# Designing a minibinder for an AMMECR1 domain

The target is an AMMECR1 domain-containing protein from Bacteria candidate phyla.

Target sequence: MSKNIISKKDQQLLLRLAREAIGGGLKGEEFSIGKEHLSSLLKEKRACFVTLTEGGRLRGCIGHVLPVQELYLDVIENARAAAFEDPRFEPLKPSELPFLEIEISVLSVPEQFSYNTTEELIEYCAAHKPGVILKKNGRQATFLPQVWEQIMQPEEFLTELCMKAGLAPDEWKNNLKIQIYYAEHFTQV

Starting binder, the first template: MKRLKDKEREFGIRGRYALAIEPDPKIKNPDDQLYYLFDFSGNEIAELTRKEIKELAEKGLLR

Predicted structure:
């Protein structure tokens, strides 16, 4: 069970920070906010992606997979990067800001998943559909939670993840180090 | 061994793609900075330089 559900209040604050960070960037201004107005969750190290769309089409999407800084700082950084530093697009122009839609995807901190049998792993994955990181002998790979939409069967999911890491297809049956995480996404209403 | 042309073949469809960054302070030229490309389903499908991403995007890919 994930204990890191982001409240509606925190979601709206993060979306405002993203939009304000972009607005400040259009004016060539530095952007900051005082920590005293932030819940403890927003000050935890978390990875996120900020997705910008315009007229239903991608305008930028930048993020981190692993937590490198406090969530609110990562939102600010990724929002500005998506708007101005995404190599697929020209920097955002002020005229685009009113038409910009912002979506934020927040990743939970990966946690070790301990299991005694392969059936326990399969059952957990089927029930919770987590992001999964596996590691063995210096090799590692991850699938984000949304991969379950394309690979719905846990055995197939774990097999493909092993192959992505360069491991034998059935290596997950041999007590790999497994971490799980979740993604939560929200957008302006 | 992956080449730029092979990467273009892998991305022949248009979709929403995300870029994850891991800045390397040893890389001085911004065009050489590495990005990890994720497809709309969240699969990491390529490691590309900023220059390679610009070139693919000019061809209408990675969107």
């Amino acid at each position: 069970m994930s204990k890191n559900i982001i409240s509606k209040k925190d979601q709206q604050l993060l979306l405002r920070l993203a939009r304000e960070a972009i607005g400040g960037g259009l004016k060539g201004e530095e952007f900051s906010i005082g920590k005293e107005h932030l819940s403890s969750l927003l000050k935890e190290k978390r990875a996120c992606f900020v997705t910008l769309t315009e007229g239903g089409r991608l305008r930028g999407c930048i993020g981190h997979v692993l937590p490198v800084q406090e969530l609110y700082l990562d939102v600010i950084e990724n929002a500005r990067a998506a708007a101005f530093e995404d190599p697929r697009f020209e920097p955002l122009k002020p005229s685009e800001l009113p038409f910009l839609e912002i979506e934020i995807s927040v990743l939970s901190v990966p946690e070790q998943f301990s299991y005694n049998t392969t059936e326990e792993l399969i059952e957990y994955c089927a029930a919770h559909k987590p992001g999964v990181i596996l590691k063995k002998n210096g090799r590692q790979a991850t699938f984000l939670p949304q991969v379950w939409e394309q690979i719905m069967q846990p055995e197939e999911f774990l097999t493909e993840l092993c192959m992505k890491a360069g491991l034998a297809p059935d290596e997950w049956k041999n007590n790999l180090k497994i971490q799980i995480y979740y993604a939560e996404h929200f957008t302006q209403v | 061994m992956k080449r730029l042309k092979d990467k273009e073949r892998e991305f022949g469809i248009r979709g929403r793609y995300a870029l994850a960054i891991e800045p390397d302070p040893k890389i001085k030229n911004p065009d050489d900075q590495l990005y990890y490309l994720f497809d709309f389903s969240g699969n990491e499908i390529a490691e590309l330089t900023r220059k390679e991403i610009k070139e693919l995007a000019e061809k209408g890919l990675l969107r």

All structures and effects on binding are computed estimates, untested by experiment.

## The first strand and its surroundings

What does A18M+L19I+F38T do to the binder?

Prediction: Affinity falls sharply, and no reliable pose emerges. In the template, A18 rests on target F49 and C61, L19 on target I62, P87 and R88, and F38 on target V65 and L144. Blame cannot be assigned to one change.

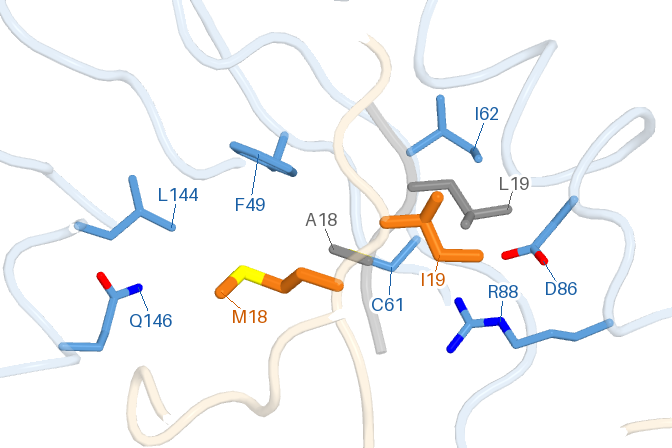
L19I and A18M near target F49, C61 and I62, with old side chains gray, new ones orange and target residues blue. Only one of the repeated predictions is pictured each time, with dashes for its possible hydrogen bonds; the description keeps to bonds found in a majority of the models.

How does Y17W+A18M+S41N fare?

Prediction: This mutant ranks better and becomes the template. W17 keeps a backbone hydrogen bond to target R88, and M18 offers target F49 and C61 a larger hydrophobic side chain. N41 still touches target Q150 but loses serine's hydrogen bonds to Q150 and V147. Binder R16 gains a salt bridge with target E103. The changes' separate contributions are unknown.

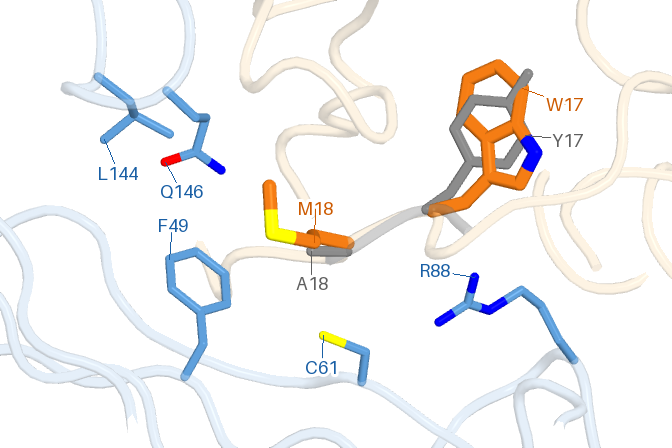
A18M and Y17W near target F49, C61 and R88.

What follows from L19F, in the first strand?

Prediction: It is strongly deleterious, leaving no dependable pose. L19 pairs its backbone with target C61 and G63 while its side chain nestles against I62, P87 and R88. A rigid ring may not fit there.

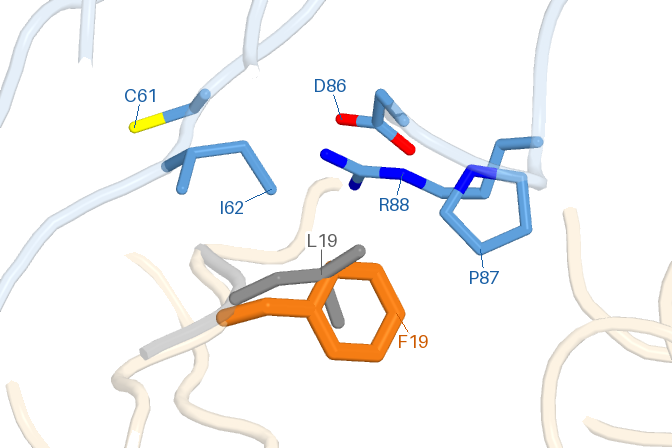
L19F near target I62, P87 and R88.

What about A57V+R63A, toward the binder's C terminus?

Prediction: The mutant ranks far worse. V57 still meets target R88, but A63 gives up arginine's hydrogen bond to the R88 backbone and its packing on target F89. The salt bridge to target E103 also disappears, and binder F40's new contacts with target T51 and C61 apparently do not compensate.

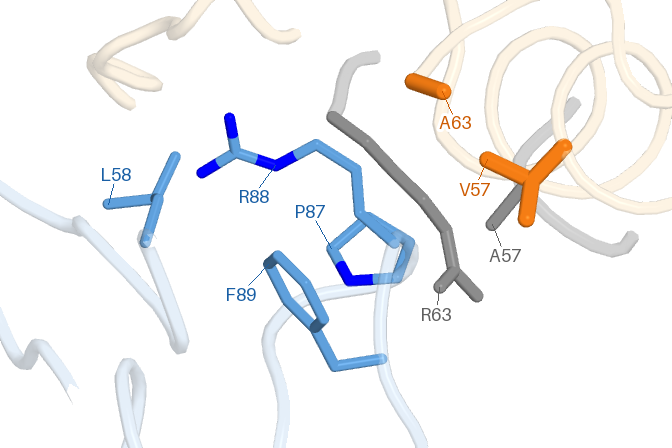
A57V and R63A near target R88 and F89.

How does the smaller residue of L19V perform?

Prediction: Affinity drops steeply, and the binding mode is uncertain. Shorter and branched next to the backbone, valine may fail to fill leucine's place against target I62, P87 and R88.

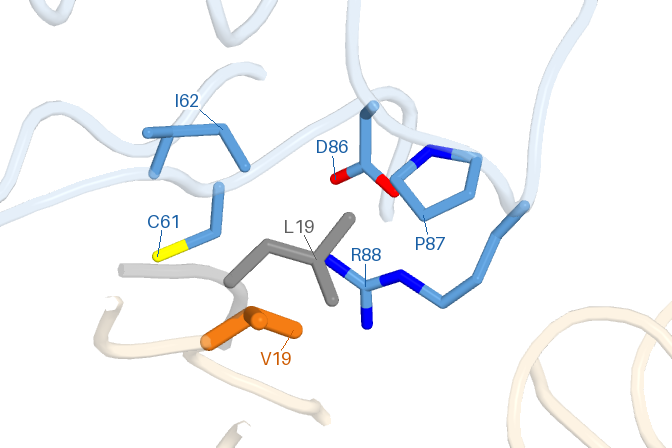
L19V near target I62, P87 and R88.

What is the effect of R14E+L19M?

Prediction: The pair is highly deleterious and yields no trustworthy complex. Binder R14 lies near target R57, so glutamate could relieve a repulsion, but methionine simultaneously replaces the branched leucine beside target I62. Neither effect is isolated.

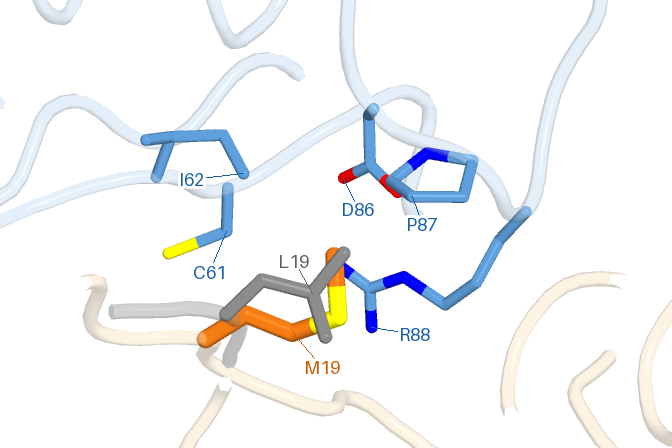
L19M near target C61, I62 and R88.

Where does R16E+L19V+K54R rank?

Prediction: Far below the template, without a convincing pose. Glutamate would repel target E103, the salt-bridge partner of binder R16. L19V is already damaging alone, so little can be concluded about this charge reversal or about K54R beside target P87.

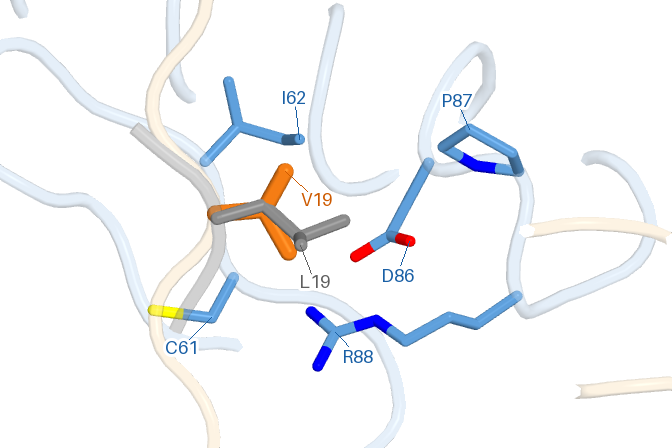
L19V near target D86, P87 and R88.

What comes of R14V+M18L+I21V?

Prediction: The ranking is much worse, and the binder cannot be placed reliably. The mutant removes a positive charge near target R57, reshapes the side chain on target F49 and C61, and shortens the one on target I62. Lost hydrophobic fit is a possible cause.

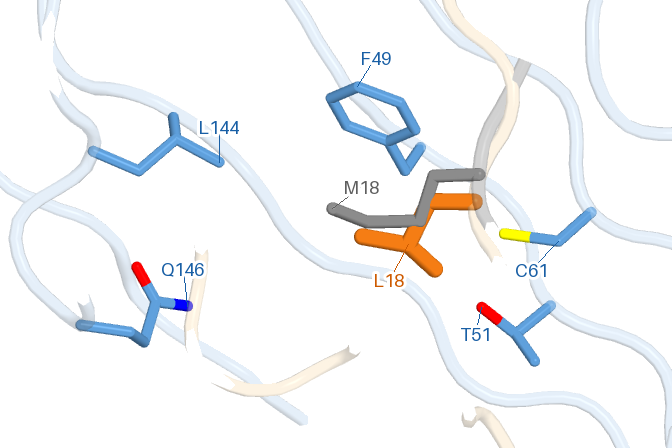
M18L near target F49, C61 and L144.

How does the polar change L19N behave?

Prediction: It is very deleterious, with no credible pose. Asparagine resembles leucine in outline, but its amide is probably a poor partner for nonpolar target I62 and P87.

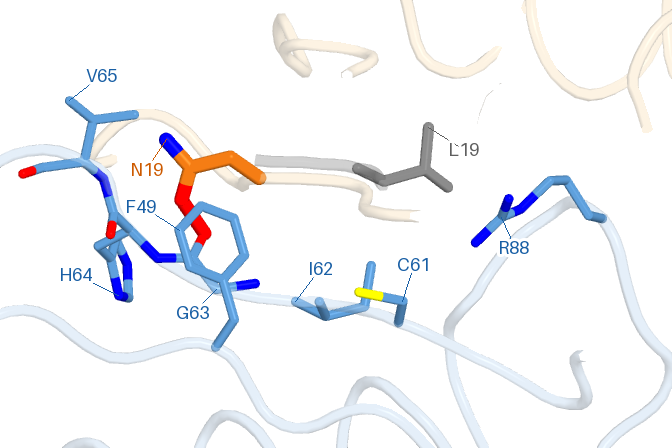
L19N near target C61, I62 and G63.

And A20T, one position along?

Prediction: Affinity falls a long way, and no clear pose results. Binder A20 lies against target F49, between residues that pair with the target's backbone. Threonine may be too bulky or polar here.

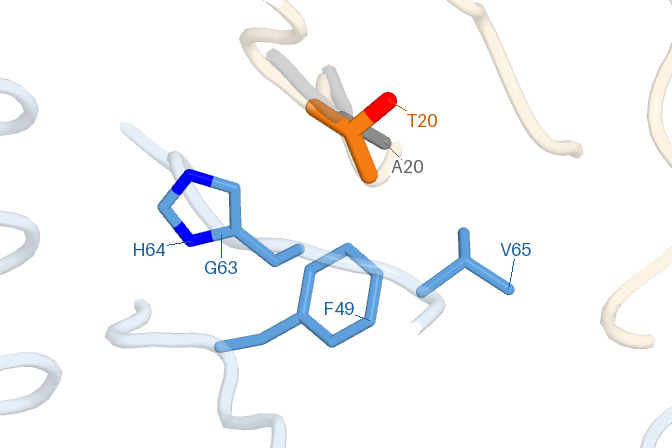
A20T near target F49, G63 and V65.

## The binder's loops and neighboring contacts

What does the loop change N43A do?

Prediction: It is beneficial, and the mutant becomes the template. Binder N43 only grazes target F143 and V147, whereas alanine packs against F143. Binder G42 gains backbone pairing with target L144, and binder F38 reaches target F49 and T142. The smaller, nonpolar side chain seems to let the loop settle closer.

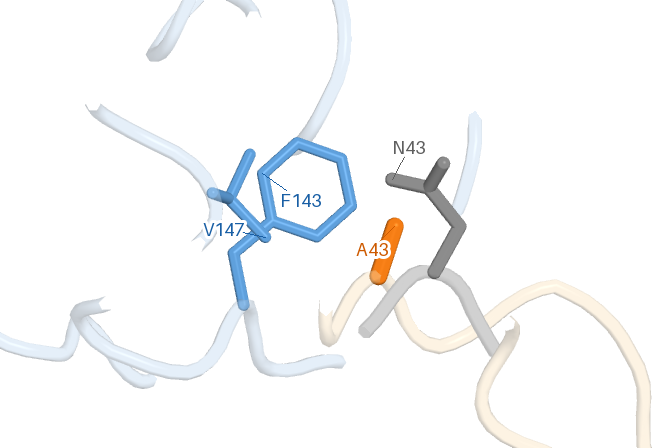
N43A near target F143 and V147.

How does L62I, in the tail, compare?

Prediction: It ranks far worse and lacks a reliable pose. Binder L62 packs against target R88 and hydrogen-bonds to it through its backbone. Branching nearer the backbone may disturb that arrangement.

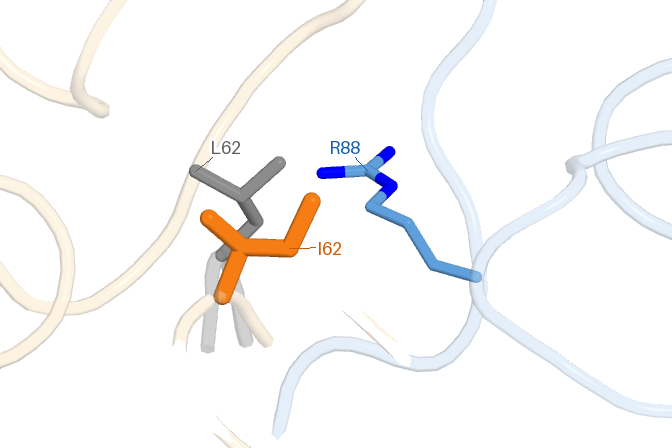
L62I near target R88.

What happens with R16L+F38M?

Prediction: Affinity falls markedly. L16 merely brushes target L58, giving up arginine's salt bridge to target E103 and contact with T53. M38 keeps target V65 and L144 but loses F49 and T142. The contacts of binder G42 and A43 also vanish, despite a new salt bridge from binder E44 to target K164. Either change could be responsible.

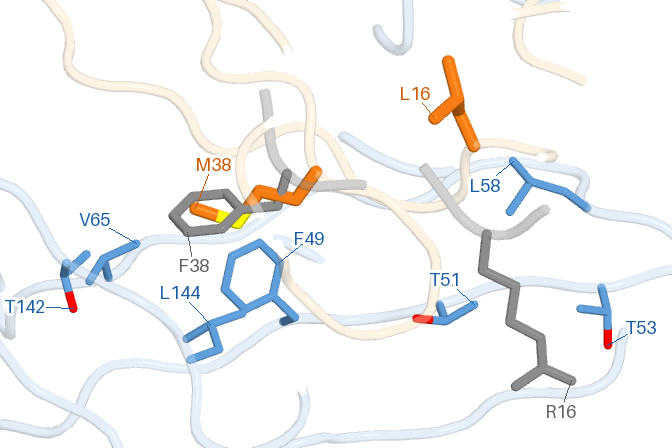
F38M and R16L near target F49, T53, L58 and L144.

How is E22D+A46V+A57D judged?

Prediction: The combination is severely deleterious, with no dependable placement. Binder E22 has no stable target partner, and A46 scarcely reaches target K164. Binder A57 sits against target R88, where aspartate's charge might be attractive but its size awkward. The contacts do not identify a cause.

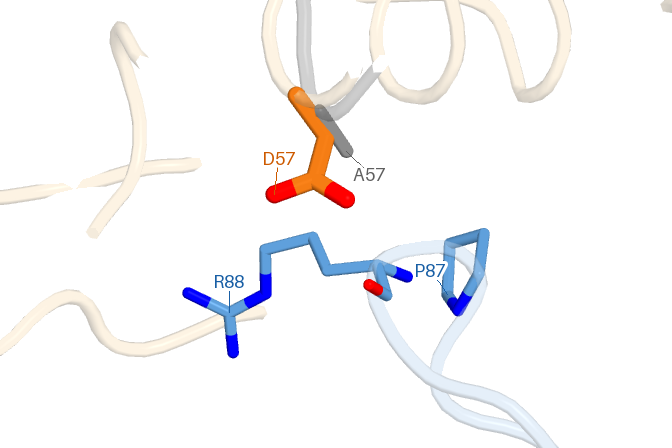
A57D near target P87 and R88.

What results from M18F+F40M?

Prediction: A much worse ranking. F18 retains target F49 and C61 but loses methionine's reach to L144, while M40 loses a faint contact with target Q146. Binder F38 leaves target F49, and binder E44 stops packing on target A141. The ring at 18 may crowd its neighbors, though F40M could also contribute.

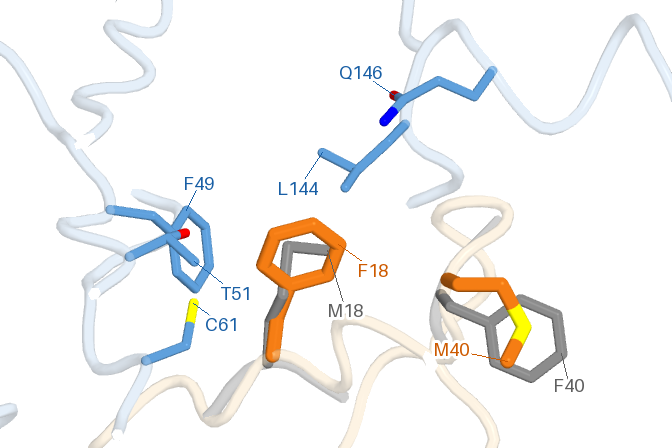
M18F and F40M near target F49, C61, L144 and Q146.

What does P23E+E47K bring?

Prediction: Affinity rises, and this mutant is the new template. Binder P23 has no lasting target contact, whereas E23 packs against target H64 and hydrogen-bonds to it, plausibly because a carboxylate suits histidine. Binder position 47 has no steady partner before or after, although an indirect effect remains possible.

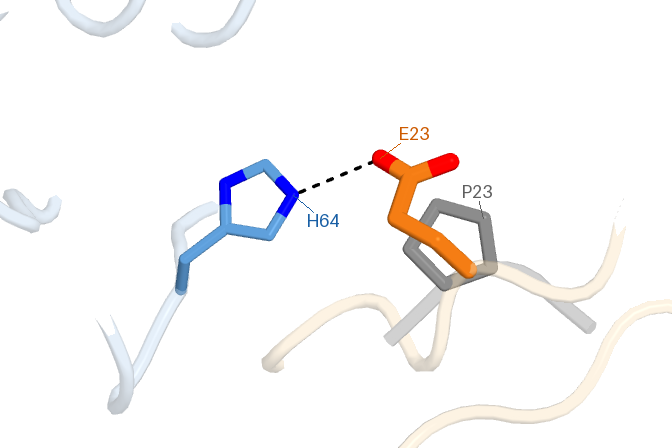
P23E near target H64.

## The strand-pairing segments

How does the acidic change L19D fare?

Prediction: It is strongly deleterious, and the pose is unresolved. Although target R88 is nearby, aspartate would put a charge against nonpolar I62 and P87, where leucine packs.

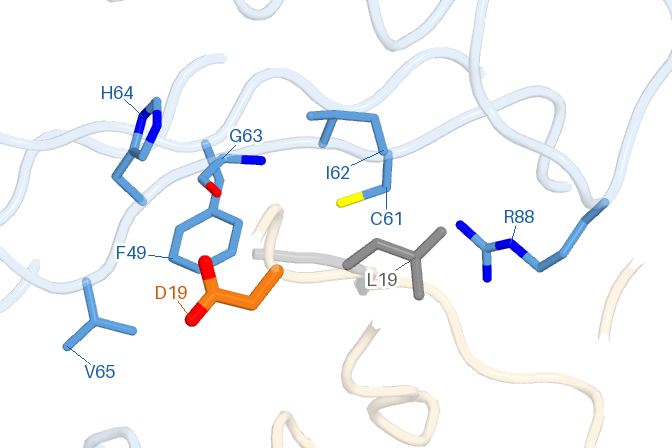
L19D near target C61, I62 and R88.

What does E44Q, which removes a charge, do?

Prediction: The mutant ranks far worse, and its pose shifts. Binder E44 packs on target A141, pairs backbones with target T142 and makes a further hydrogen bond to that backbone. Q44 holds no steady contact, and the salt bridge to target E103 is lost too. The carboxylate may anchor this loop as an amide cannot.

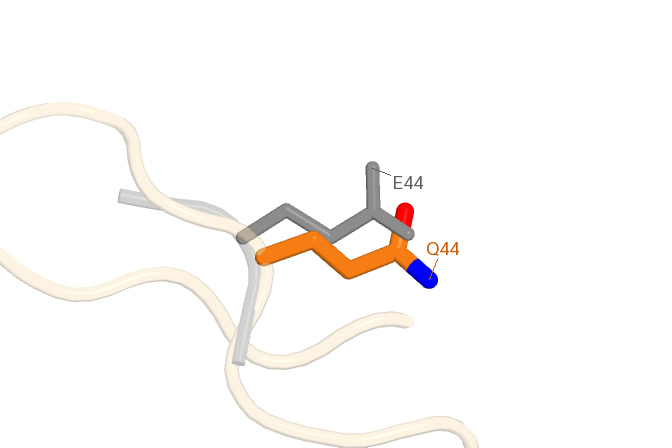
E44Q, with the old binder laid onto the new pose and no target residue close enough to draw.

## What this target wants from a binder

The best design carries Y17W+A18M+P23E+S41N+N43A+E47K. It is predicted to bind far better than the start, with a confidently modeled interface.

Final sequence: MKRLKDKEREFGIRGRWMLAIEEDPKIKNPDDQLYYLFDFNGAEIAKLTRKEIKELAEKGLLR

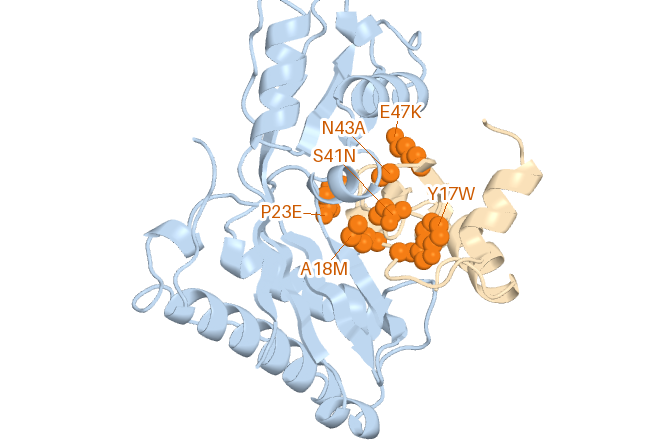
The whole final complex, with the target pale blue, the binder pale orange and side chains that differ from the start as orange spheres.

The predictions favor a binder strand paired with target C61 and G63, with closely fitted nonpolar side chains: M18 and A20 on target F49, L19 on target I62, P87 and R88, and I21 on target I62. Leucine at 19 appears to suit in both shape and hydrophobicity. Phenylalanine, valine, asparagine and aspartate there each rank far worse alone, as does threonine at 20.

Along target A141 to L144, the models prefer small, nonpolar A43 and acidic E44 in the binder's loop, while around target R88 they prefer binder L62 to isoleucine. Even conservative swaps at 44 and 62 look worth avoiding.

Other preferences rest on combined changes and are less certain: aromatic binder F38 against target F49, V65 and L144, basic binder R16 opposite target E103, binder R63 beside target R88 and F89, and acidic binder E23 facing target H64.